Fitting a nanobody to an aphid SUMO protein

A strand lying beside a helix poses a mixed chemical problem: greasy, polar and charged side chains sit close together, and a binder must displace water without stranding polar groups. Here that surface belongs to small ubiquitin-related modifier 2-A-like isoform X1 from Myzus persicae. All structures and binding outcomes below are computed, and none has been measured.

Target sequence: MDVRVAPEPGSPITLTVMGPGEYCTQFRMKNTCQFKKLMIAYSNVTRLILESLRFQFEGDIINETDTPYSKNLSDGDMIKVFQPMD

Starting nanobody: EVQLVESGGGLVQAGGFLRLSCELRGSTSSDYNTAWFRQAPGKEREFVAGMFDDGISVEFVKGRFTISRDNAKSTVYLQMSSLKPEDTAIYFCARPDSTRGKLSESAMDYWGRGTQVTVSS

Numbering runs sequentially along each chain, rather than by an antibody scheme. Every change is to the nanobody, and each step modifies the incumbent, the best design so far. The starting design has no reliably predicted binding position.

How should S57G in CDR2 with L103A in CDR3 compare with the incumbent? Binding is likely impaired. Both changes trim side chains, but neither design docks convincingly, so contacts cannot explain the decline.

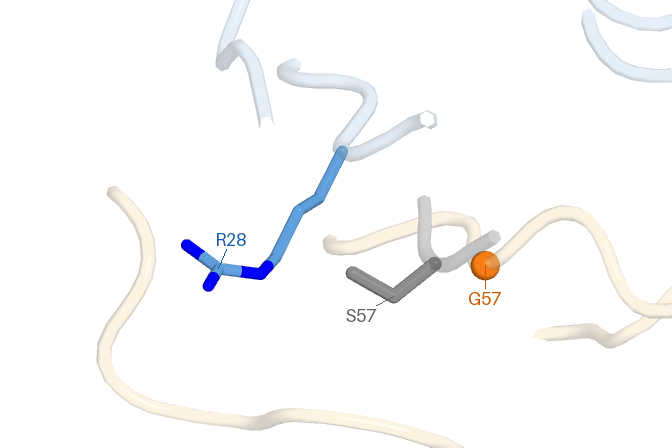
S57G near target R28, with old side chains gray, new ones orange and target residues blue. Only one of the repeated predictions is pictured each time, with dashes for its possible hydrogen bonds; a bond that most other predictions lack is treated as absent in the text.

Should we worry about F52P and G55V in CDR2? Yes, binding is predicted to worsen. Proline and valine both restrict backbone freedom, though without a dependable complex the cause stays unknown.

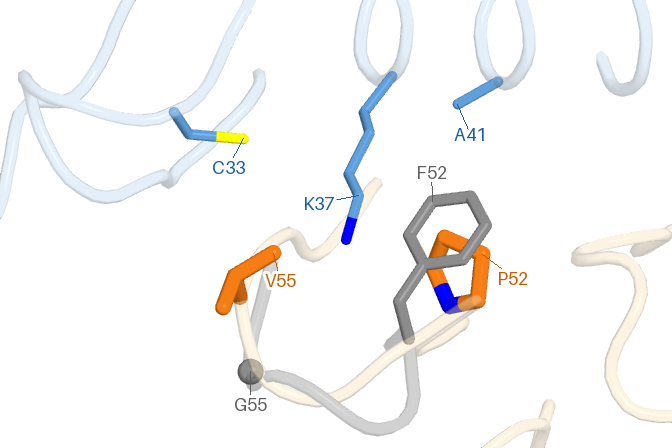
F52P and G55V near target C33, K37 and A41.

Is it true that F52W with G55N would impair recognition? True, according to the prediction. The larger ring and added amide leave the docking uncertain, with no trustworthy contacts to compare.

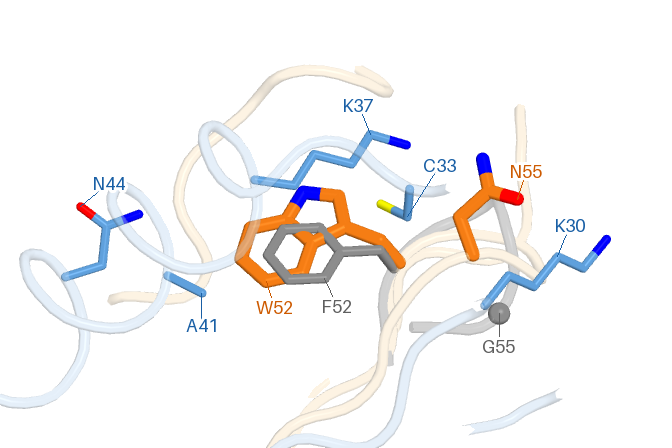
F52W and G55N near target K30, C33, K37, A41 and N44, with the old binder laid onto the new pose.

What happens to binding with D53N in CDR2 and L103Y in CDR3? It likely goes down. A negative charge disappears and an aromatic ring arrives, but the placement remains too doubtful to explain why. The starting design stays the incumbent.

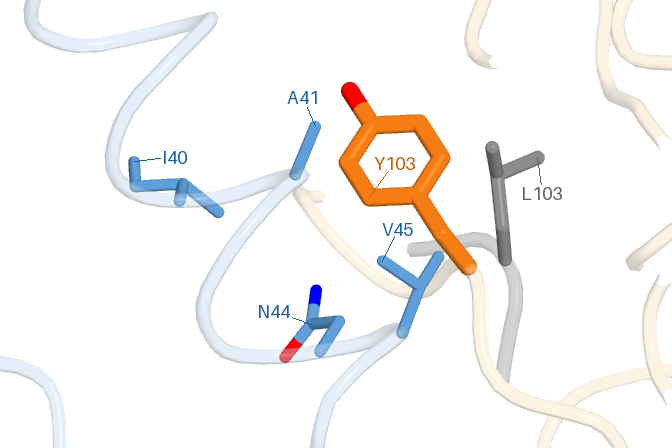
L103Y near target I40, A41, N44 and V45.

What is the expected outcome of I56L in CDR2 with G101L in CDR3? Binding is likely much improved, and both changes carry forward. A well-defined complex now appears. The binder's L56 rests against target F27, M29 and K37, bridging strand and helix, while its L101 meets K37 and I40. Leucine plausibly suits these greasy surfaces, including lysine's hydrocarbon stem, though neither change can take sole credit.

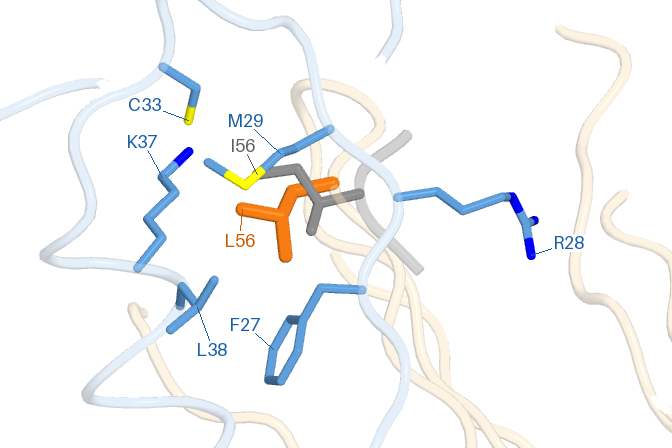
I56L near target F27, R28, M29, C33, K37 and L38.

Might S57D and E59Q in CDR2 damage binding? Yes, it is predicted to worsen sharply. In the incumbent, S57 and E59 pair their backbones with target R28 and Q26, as neighboring strands do in a sheet. S57 makes another hydrogen bond to R28, and E59 forms a salt bridge with it. The variant has no credible docking, suggesting that moving the negative charge along this strand is no simple trade.

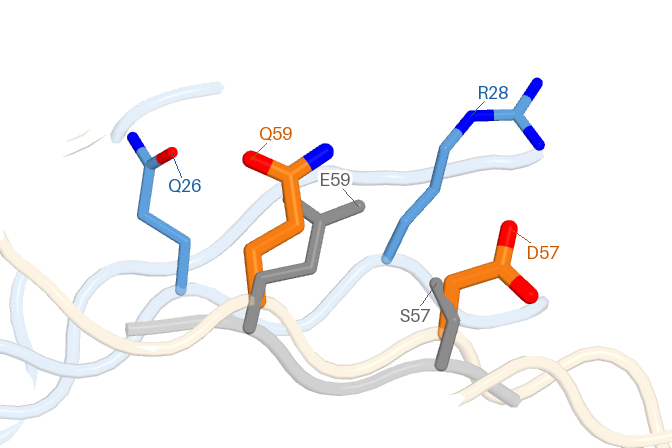
S57D and E59Q near target Q26 and R28.

Would F52E and D54I in CDR2, with K102Y in CDR3, impair recognition? Yes, severely, in the model. Beforehand, F52 lies against target K37 and A41, D54 packs and forms a salt bridge with K37, and K102 grazes N44. Afterward, the placement becomes unreliable. Losing the D54 charge pairing and putting a charge against nonpolar A41 may both contribute.

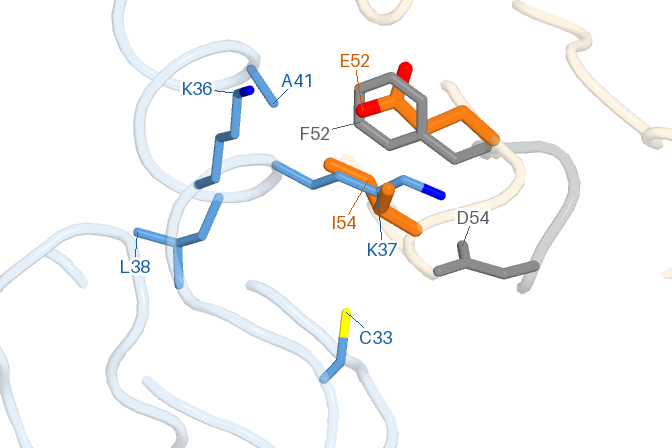
F52E and D54I near target C33, K36, K37, L38 and A41, with the variant laid onto the earlier pose.

What becomes of binding with D53L and S57K in CDR2? It likely falls steeply. Leucine cannot reproduce D53's salt bridge to target K37, and lysine puts a positive charge where serine hydrogen-bonds to target R28. Repulsion is a reasonable guess, but no dependable complex remains to inspect.

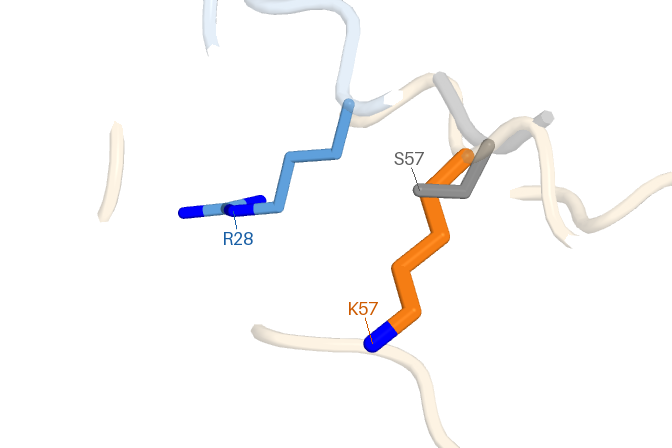
S57K near target R28.

How should V58L in CDR2 with S104L in CDR3 fare? Binding is likely impaired. V58 packs against target F27, and leucine also reaches T25 and V45. Position 104 keeps its contact with N44, and binder E59 gains packing on Q26. However, the salt bridges from binder D53 to K37 and E59 to R28 disappear. The extra bulk may disturb the fit despite touching more target.

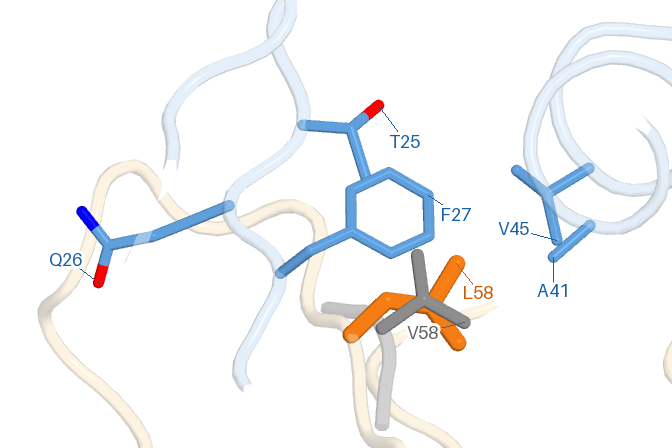
V58L near target T25, Q26, F27, A41 and V45.

Are K102N and S104G in CDR3 cause for concern? No, they are predicted to enhance binding, and both join the incumbent. K102 only brushes target N44, whereas asparagine hydrogen-bonds to it, a natural match between amides. Glycine gives up most of serine's contact with N44, perhaps letting the loop settle. Binder D53 loses its salt bridge to K37 here too, so that pairing looks dispensable.

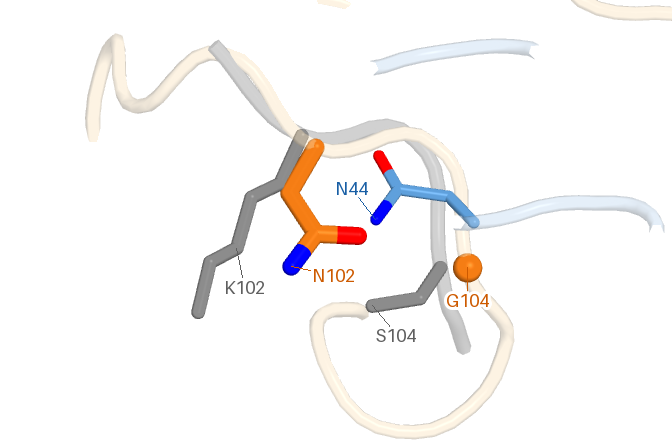
K102N and S104G near target N44.

Is it true that D31R in CDR1 with S57T in CDR2 would weaken recognition? True, by prediction. Position 31 has no consistent target contact either way. Threonine keeps the backbone pairing with target R28 but replaces serine's additional hydrogen bond with packing. Binder L103 also loses its backbone hydrogen bond to N44. These differences do not establish which change is responsible.

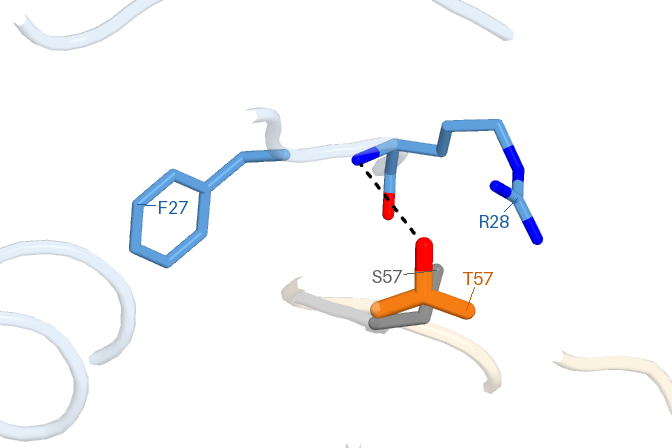
S57T near target F27 and R28.

What happens to binding in the CDR2 variant G55E with E59G? It likely drops a long way. Where G55 skims target R28, glutamate makes a backbone hydrogen bond with K30 and packs against C33, and binder L56 gains contact with L38. Yet G59 keeps only the backbone pairing with Q26, losing the R28 salt bridge, while binder D54 loses both packing and charge pairing with K37. The losses apparently outweigh the gains.

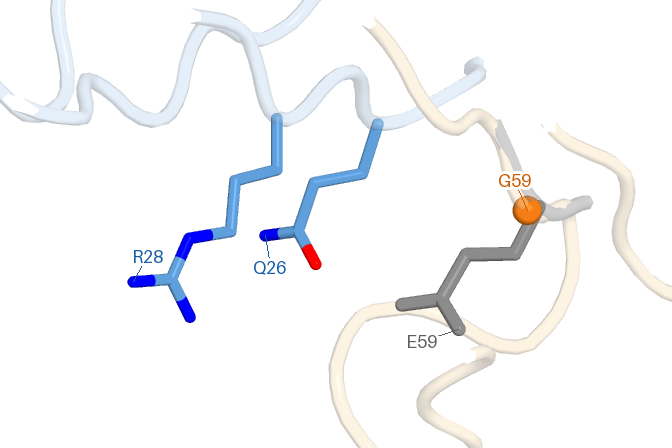
E59G near target Q26 and R28.

What should we expect from V58L in CDR2 with N102L and G104V in CDR3? Binding is likely impaired. L58 again adds target T25 and V45 to its F27 contact. L102 merely grazes N44, giving up asparagine's hydrogen bond, while V104 packs there more than glycine does. Among the binder's other residues, E59 gains packing on Q26, L101 replaces L103 in backbone bonding to N44, and E105 loses its salt bridge to R47. Added grease seems poor compensation for lost polar contacts.

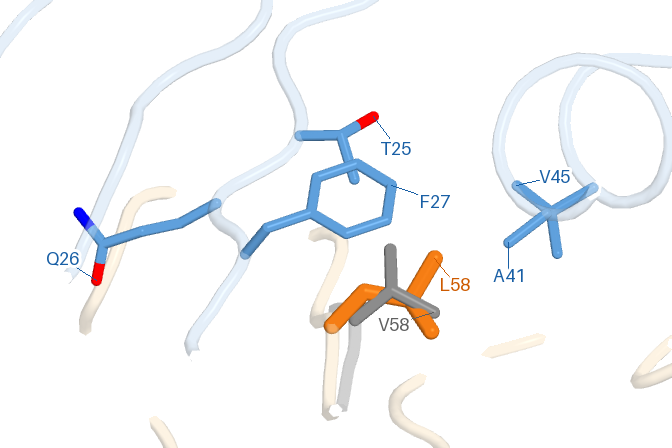
V58L near target T25, Q26, F27, A41 and V45.

Should we worry about F52L and S57T in CDR2 with R100G in CDR3? No, binding is predicted to improve, and all three carry forward. F52 packs against target A41, whereas leucine just brushes K37. T57 again keeps backbone pairing and packs on R28, and binder L103 again loses its bond to N44. Position 100 has no lasting contact before or after. The contacts do not explain the gain, although shedding arginine might help near a positively charged site. Because S57T also appears in a losing step, its own effect is unresolved.

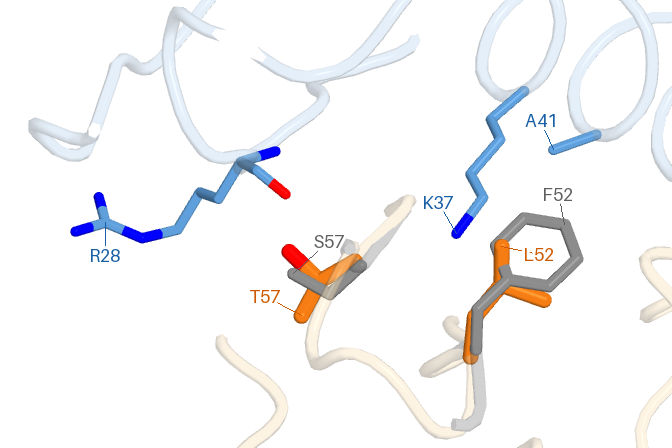
F52L and S57T near target R28, K37 and A41.

Would L52Y with D54E in CDR2 impair recognition? Yes, the predicted loss is large. Tyrosine trades leucine's light touch on target K37 for packing against A41. Glutamate preserves the K37 salt bridge but loses aspartate's packing there, and binder L56 loses contact with F27. Longer side chains may push the loop out of position even with the charge conserved.

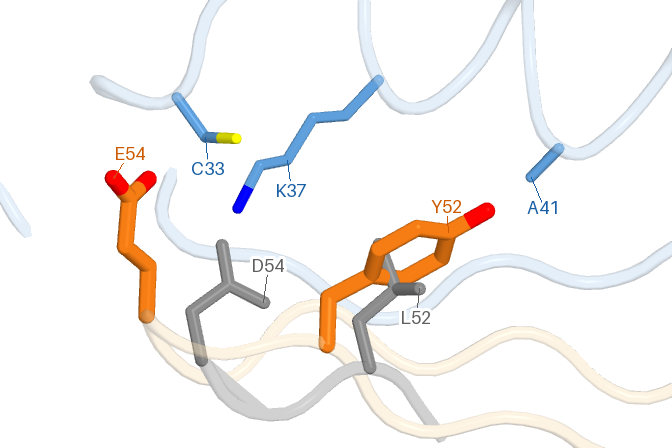
L52Y and D54E near target C33, K37 and A41.

What happens to binding with L56W, T57D and V58L in CDR2? It likely goes far down, and the nanobody shifts. W56 only skims target K30, while L58 extends from F27 to take over L56's contacts with M29 and K37, also reaching L38. D57 loses threonine's backbone pairing and merely brushes R28, M29 and K30. Binder E59 now pairs with and packs on R28 instead of pairing with Q26, and framework F60 leaves Y23 and T46 for F27. The strand appears to slip two residues, perhaps because tryptophan cannot fit leucine's place.

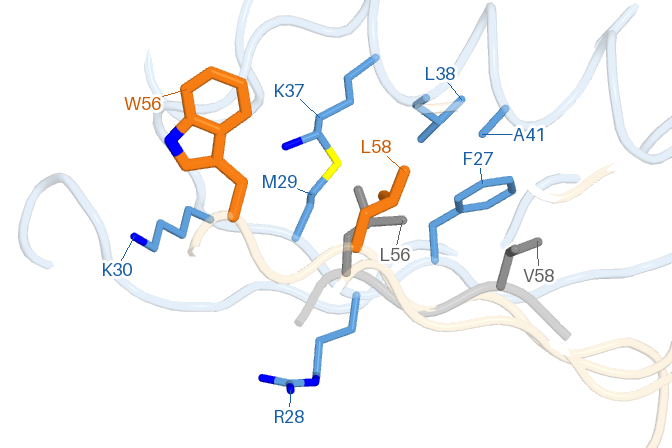
L56W and V58L near target F27, R28, M29, K37 and L38, with the old binder laid onto the new pose.

The best design overall carries F52L, I56L, S57T, R100G, G101L, K102N and S104G. It has a confidently modelled interface and is predicted to bind far better than the start.

Final nanobody: EVQLVESGGGLVQAGGFLRLSCELRGSTSSDYNTAWFRQAPGKEREFVAGMLDDGLTVEFVKGRFTISRDNAKSTVYLQMSSLKPEDTAIYFCARPDSTGLNLGESAMDYWGRGTQVTVSS

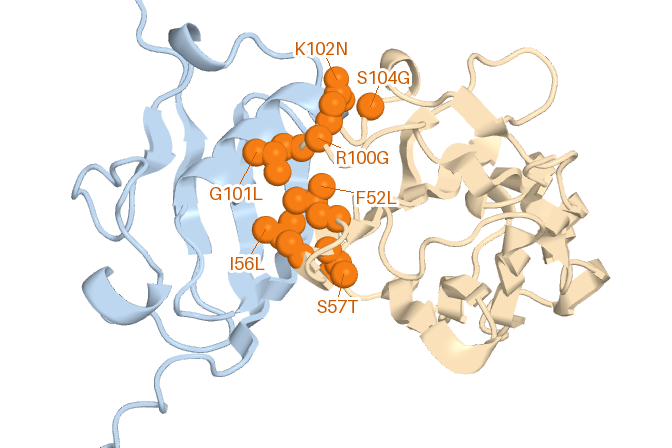
The final complex, with the target pale blue, the binder pale orange and side chains differing from the start as orange spheres.

The predictions favor a CDR2 strand paired with the target's strand, binder 57 opposite R28 and E59 opposite Q26. They favor moderate hydrophobic side chains alongside it: binder L56 against F27, M29 and K37, V58 against F27, and L101 against K37 and I40. Framework F47 covers target V45, and framework F60 covers Y23, T25, V45 and T46, though neither is varied here.

The favored polar partners are binder D54 for target K37, E105 for R47, and N102 beside N44, a contact that ends as packing. Serine or threonine suits binder 57, and glycine suits 104. The predictions discourage charge at 57, replacing D54 or E59, and extra bulk at 56, 58 or 104. Since every step combines changes, these preferences are inferences about combinations rather than isolated effects.